Researcher: What surface of the target does this binder cover?

Modeller: A mostly helical face of a putative anti-sigma factor antagonist from Terriglobia, where hydrophobic patches lie beside polar side chains and loops. All structures and binding outcomes here are computed predictions, with no experimental measurements behind them.

Researcher: The target sequence is: MLMEISHTEIAPATAVVTLTGKLMMGPESAQIVNLVDDLMQRGKRIIVFDMGGVTAIDSTGIGRFIYTYNKLAGAGGDMRMAGATGHVFQTFKVSLLDKVFRFFPSVEDAVSAA

The starting minibinder, with 71 residues and two helices, is: NTEEKEEKRREVEEVFKEFKEAVEELLERVEKRMKRNGGDGEELKEIKKVFSRFLDEFFEEFEEFLKEQEQ

Here is the predicted structure of the unmutated complex.
């Protein structure tokens, strides 16, 4: 199944990016970077990734989030990861990214965070 | 053919290079954050060690992927 990506701009500086499917090597996962670049050009500095529909992730998918984190942090923004569970969350944890990225149980929690 | 395989190899090598650079930038940001929070060098050393292994694993997965594409 191809990865699907959509987004909702919920505030002047905040967008929620919804990901479903597999975040693997391929052109689909590169869309994450392109969308974030476009959202930042439109003034977004808080990006919440809704990971509830993500079923698998490999090193390339992790790299897309590392790139995004670096870009948002460099602009004074924030990357927030919502709804990542099971094997997907464990992939971040074994890389110690659970200590670097901000993870939230839900999109609501991520959007409400300071 | 050989030209298509060579170009695909270069494309994947460029992806790996970009990934390595992103990891290096991430580690610099983590180091700065830990210094601001008064962290010691031992936690940073462990994080760098894990990311070094992660890069090695990615490179090995990349090489294995390319071998499976060849005849």
């Amino acid at each position: 199944m191809l990865m699907e990506i959509s987004h909702t701009e919920i505030a002047p500086a905040t967008a929620v990016v919804t990901l479903t499917g597999k975040l693997m090597m391929g052109p689909e996962s590169a869309q994450i970077v392109n969308l974030v670049d476009d959202l930042m050009q439109r003034g977004k500095r808080i990006i919440v990734f809704d990971m509830g529909g993500v079923t698998a992730i490999d090193s390339t998918g992790i790299g897309r989030f590392i790139y995004t984190y670096n870009k948002l942090a460099g602009a004074g923004g924030d990357m927030r990861m919502a709804g990542a569970t099971g094997h997907v969350f464990q992939t971040f944890k074994v890389s110690l990214l659970d200590k670097v990225f901000r993870f939230f149980p839900s999109v609501e929690d991520a959007v409400s965070a300071a | 053919n050989t030209e298509e395989k060579e170009e695909k190899r270069r494309e994947v090598e460029e992806v790996f290079k970009e990934f390595k650079e992103a990891v290096e930038e991430l580690l610099e940001r983590v180091e700065k954050r830990m210094k601001r929070n008064g962290g010691d060098g031992e936690e940073l050393k462990e994080i760098k060690k894990v990311f070094s292994r992660f890069l090695d694993e990615f490179f090995e997965e990349f090489e294995e992927f390319l071998k499976e594409q060849e005849q």

Each trial alters the best design so far, the parent. Binder Arg29, in helix 1, touches target Asn70 and Ala73 and hydrogen-bonds to the Asn70 backbone. Can an Arg29 to Lys variant out-bind the parent?

Modeller: No, it is predicted to fall short. No reliable pose emerges, but the shorter lysine may miss that bond.

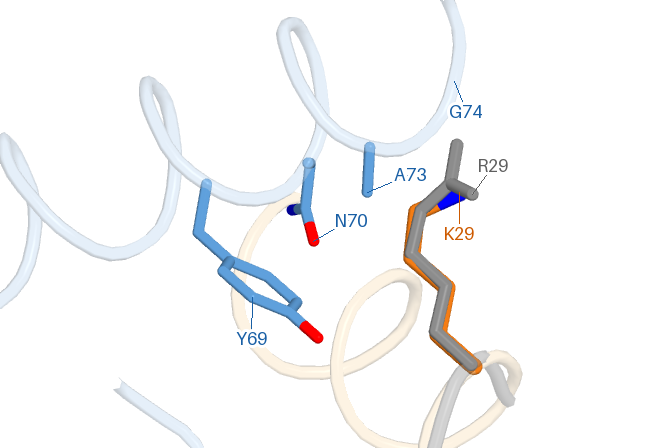
Arg29 to Lys near target Asn70 and Ala73, with the old side chain gray, the new one orange and target residues blue. Each close-up shows one of several predicted models, with close polar atoms joined by dashes; a bond that most other predictions lack is treated as absent in the text.

Researcher: Is the binder improved by Leu26 to Ala with Arg29 to Gln? Leu26, in helix 1, rests against target Ile66 and Tyr69.

Modeller: It appears not; predicted binding worsens greatly. The pose is uncertain. Lost hydrophobic packing is plausible, though either substitution could be responsible.

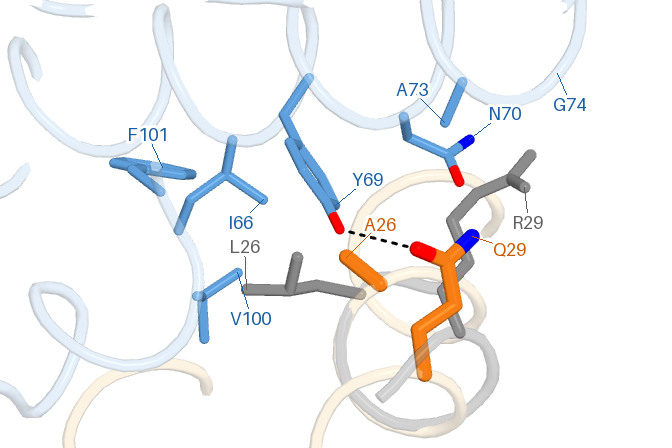
Leu26 to Ala and Arg29 to Gln near target Ile66, Tyr69 and Asn70.

Researcher: In helix 2, Val50 touches target Ser95 and Leu96, and Phe54 touches target Ser59 and Ile62. Your verdict on Val50 to Ala with Phe54 to Leu: tighter, looser or the same?

Modeller: Much tighter, as modelled, and this becomes the parent. Both positions keep their partners, while binder Leu26 reaches target Val100 and binder Glu61 hydrogen-bonds to target Ser59. Together, the smaller side chains may let the helices settle closer.

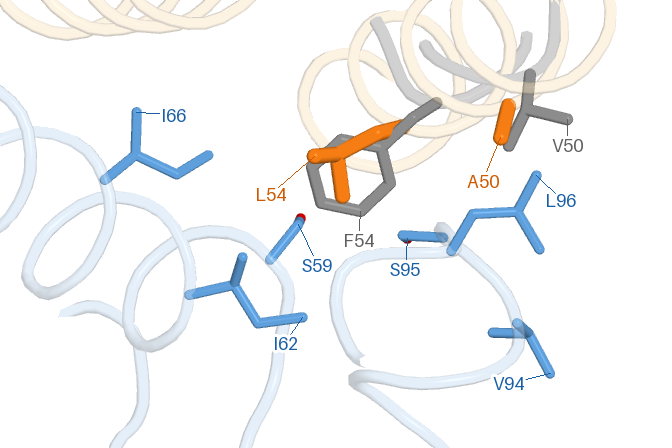
Val50 to Ala and Phe54 to Leu near target Ser59, Ile62, Ser95 and Leu96.

Researcher: Val30, in helix 1, meets target Val100; Glu46, in helix 2, grazes target Leu96 and Lys99. Can Val30 to Phe with Glu46 to Val beat the parent?

Modeller: No, it falls short in the prediction. Phe30 still meets Val100, and Val46 only brushes Leu96. Added bulk or a lost charge near Lys99 might be the cost.

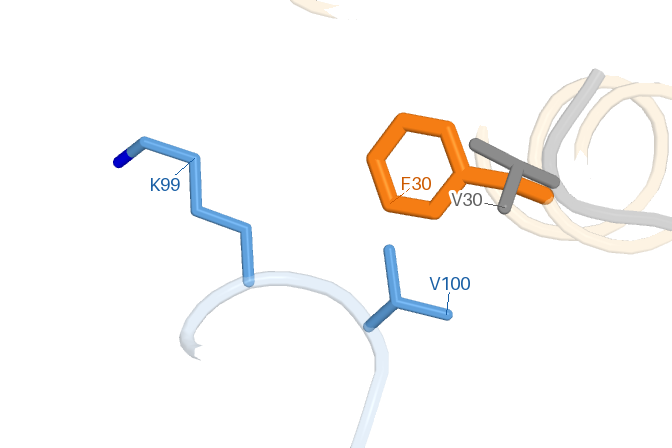
Val30 to Phe near target Lys99 and Val100.

Researcher: Does Leu54 to Phe with Phe65 to Tyr improve the binder? Leu54 touches target Ser59 and Ile62; Phe65, further along helix 2, touches target Met25.

Modeller: It appears not; computed binding worsens sharply. Those contacts persist, and Phe54 adds target Ile66. The restored ring may prevent close seating, but the tyrosine could also contribute.

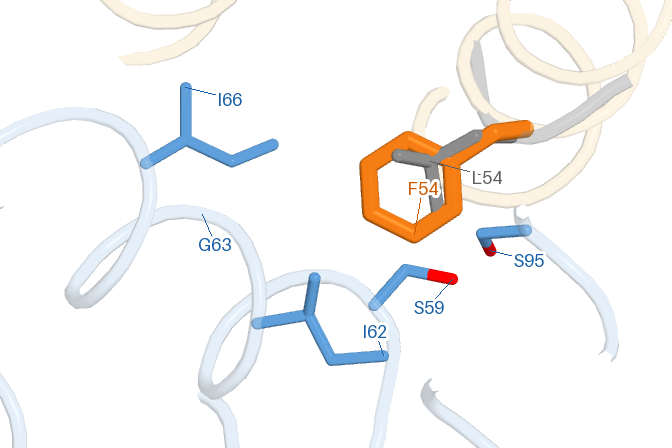
Leu54 to Phe near target Ser59, Ile62 and Ile66.

Researcher: Lys8, early in helix 1, has no lasting target contact. Is Lys8 to Arg tighter, looser or the same?

Modeller: About the same, by prediction. Arginine keeps the charge and likewise finds no steady partner.

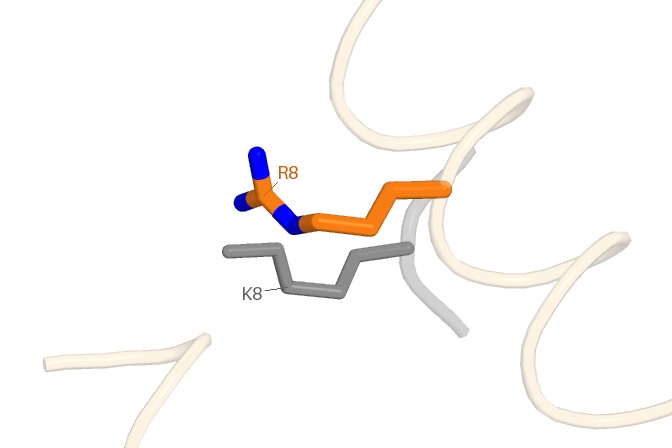
Lys8 to Arg, with no target residue near enough to draw.

Researcher: Ala50 sits against target Ser95 and Leu96. Can an Ala50 to Leu variant out-bind the parent?

Modeller: No, it is predicted to fall far short. Leu50 keeps only Leu96, binder Leu26 loses target Val100, and binder Leu54 loses target Ser59. The larger side chain probably wedges the surfaces apart.

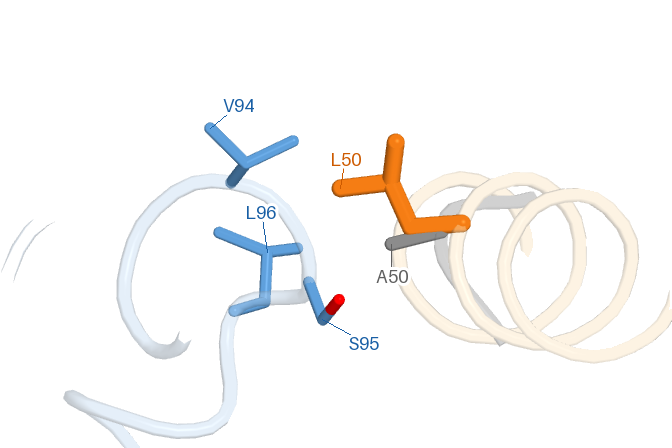
Ala50 to Leu near target Val94, Ser95 and Leu96.

Researcher: Phe58, in helix 2, contacts target Met25, Ser59 and Thr60, with a backbone hydrogen bond to Ser59. Is Phe58 to Leu an improvement?

Modeller: It appears not; modelled binding hardly changes. Leucine keeps the packing against Ser59 and Thr60. Gains elsewhere, including binder Phe19 against target Thr60 and Arg64, may offset the losses.

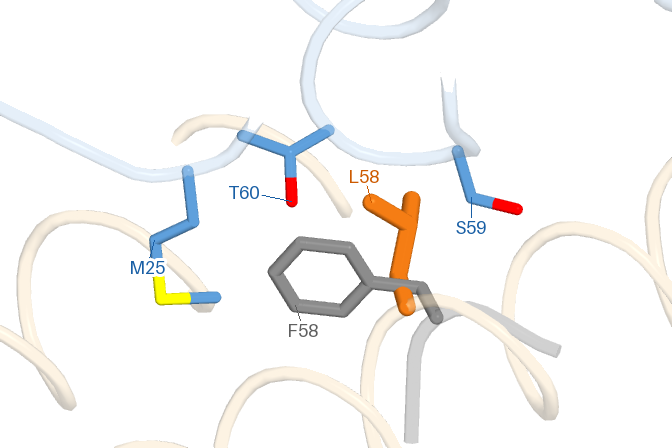
Phe58 to Leu near target Met25, Ser59 and Thr60.

Researcher: Glu61, in helix 2, hydrogen-bonds to target Ser59 but sits beside the target's similarly charged Asp58. Your verdict on Glu61 to Asn, with Phe65 to Met at the target Met25 contact?

Modeller: About the same predicted binding. Asn61 bonds to Asp58 instead, and Met65 keeps Met25. Relief of repulsion may balance the lost Ser59 bonds.

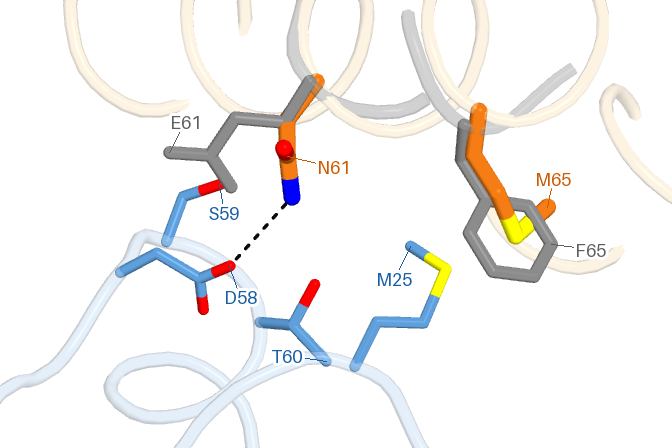
Glu61 to Asn and Phe65 to Met near target Met25, Asp58 and Ser59.

Researcher: Phe19, in helix 1, lies on target Ser59 and Gly63; Phe51, in helix 2, on target Leu97. Can Phe19 to Met with Phe51 to Tyr beat the parent?

Modeller: No, its computed binding is weaker. Met19 only skims its partners, Tyr51 adds target Ser95, and binder Leu26 loses target Val100. Either substitution might shift the seating.

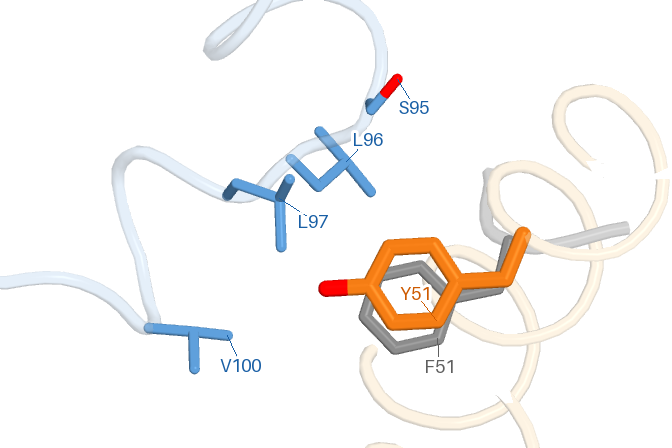
Phe51 to Tyr near target Ser95, Leu97 and Val100.

Researcher: Glu24, in helix 1, makes no steady contact. Is the binder improved by Glu24 to Gln together with Phe58 to Leu?

Modeller: It appears not; the prediction barely moves. Gln24 stays off the interface, and Leu58 again covers target Ser59 and Thr60, which seems sufficient.

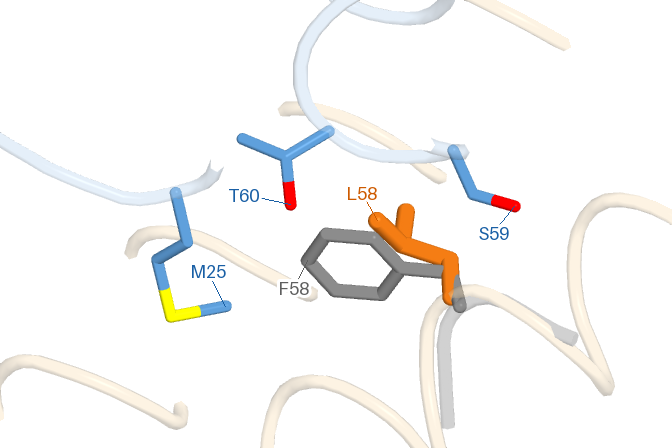
Phe58 to Leu beside target Met25, Ser59 and Thr60.

Researcher: Val23, in helix 1, just brushes target Ile66. Is Val23 to Leu tighter, looser or the same?

Modeller: Much the same, as modelled. Leucine reaches Ile66 more fully, but binder Arg29 loses its packing against target Asn70, perhaps cancelling the gain.

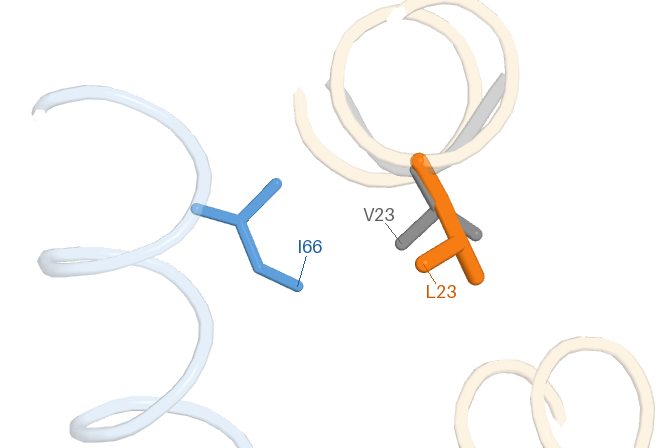
Val23 to Leu near target Ile66.

Researcher: Arg33, in helix 1, hydrogen-bonds to target Tyr69 and the backbone of target Lys99 and Val100. Can Arg33 to Gly with Phe58 to Val out-bind the parent?

Modeller: No, it is expected to fall short. Gly33 has no steady contact, Val58 keeps only target Ser59, and binder Glu61 loses its Ser59 bonds. Valine may be too small, or glycine may loosen the helix.

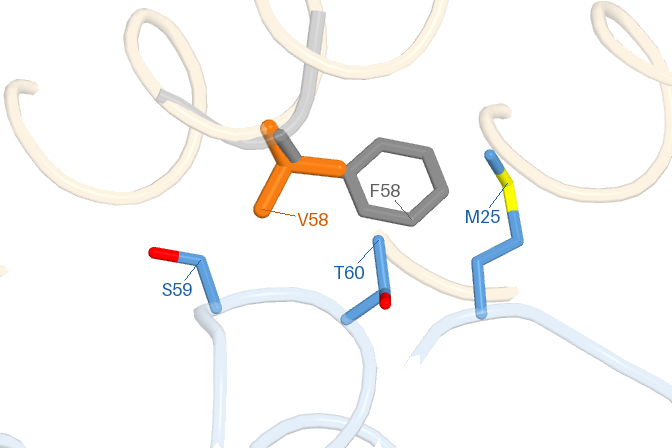
Phe58 to Val near target Met25, Ser59 and Thr60.

Researcher: At those same positions, does Arg33 to Lys with Phe58 to Leu improve the binder?

Modeller: It appears not; predicted binding stays about level. Lys33 has no steady partner and Leu58 keeps only target Ser59. New contacts from binder Phe19 and Ala22 may compensate, so Arg33's bonds look dispensable.

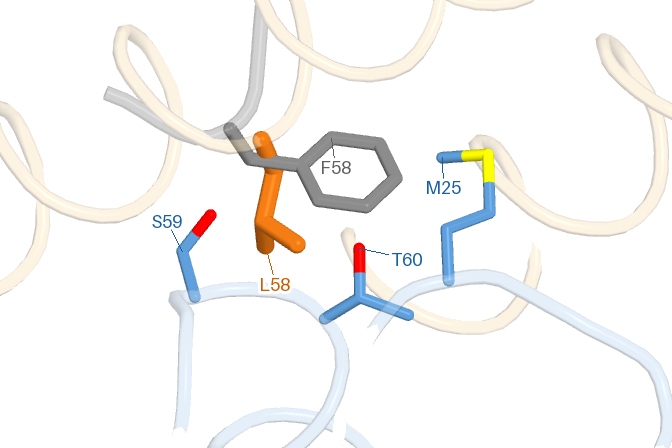
Phe58 to Leu with target Met25, Ser59 and Thr60.

Researcher: Your verdict on Glu61 to Gln, which removes the charge beside target Asp58 and Ser59?

Modeller: About the same computed binding. Gln61 touches target Met25 instead. Again, losing both repulsion and hydrogen bonds may be an even trade.

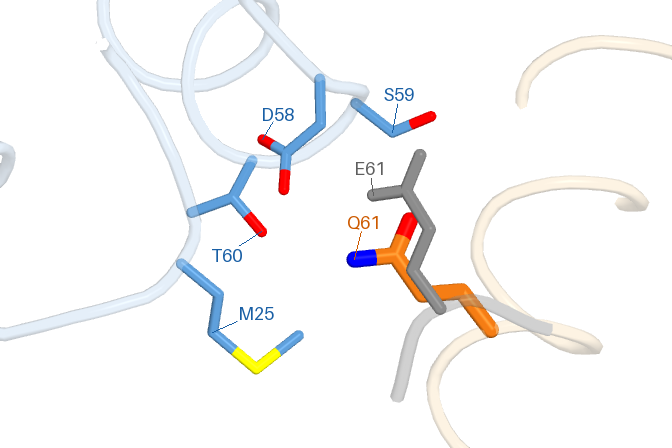
Glu61 to Gln near target Met25, Asp58 and Ser59.

Researcher: The parent's Phe19 still covers target Ser59 and Gly63. Can a Phe19 to Asn variant out-bind it?

Modeller: Yes, by a large predicted margin, and it becomes the parent. Asn19 keeps Gly63 and hydrogen-bonds to target Arg64 and the backbone of target Thr60 and Arg64. Binder Lys8 and Val12 now reach the target's Met25 to Pro27 stretch, though Arg29, Arg33 and Glu61 of the binder give up some contacts. A compact amide probably satisfies polar groups that the ring cannot, letting helix 1 lie closer.

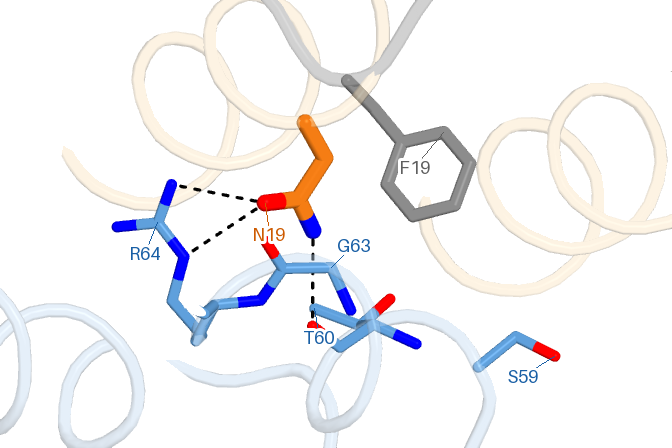
Phe19 to Asn near target Thr60, Gly63 and Arg64.

Researcher: Which design is best overall?

Modeller: The one carrying Phe19 to Asn, Val50 to Ala and Phe54 to Leu. It is predicted to bind far better than the start, with a confidently modelled interface: NTEEKEEKRREVEEVFKENKEAVEELLERVEKRMKRNGGDGEELKEIKKAFSRLLDEFFEEFEEFLKEQEQ

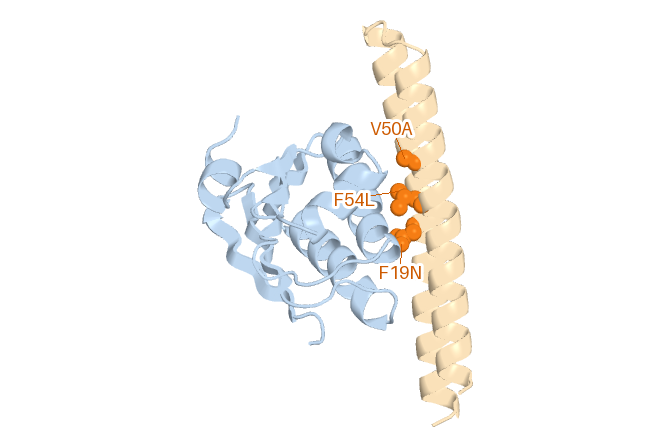
The final complex, with the target pale blue, the binder pale orange and side chains that differ from the start as orange spheres.

Researcher: What does this target want from a binder?

Modeller: The predictions favor a compact hydrogen-bonding side chain at binder position 19, facing target Thr60, Gly63 and Arg64, and a small one at 50, against target Ser95 and Leu96. Leucine at 54, beside target Ile62, is favored in company with Ala50. They also support keeping Arg29 at target Asn70 and, less directly, hydrophobic Leu26 and Phe51 against target Ile66 and Leu97 respectively.

Position 58 accepts phenylalanine or leucine, and 61 tolerates neutral amides. The predictions argue against bulk at 50 and lysine at 29. From paired substitutions only, they also caution against rings at 30 and 54, and against cutting 33 and 58 down to glycine and valine.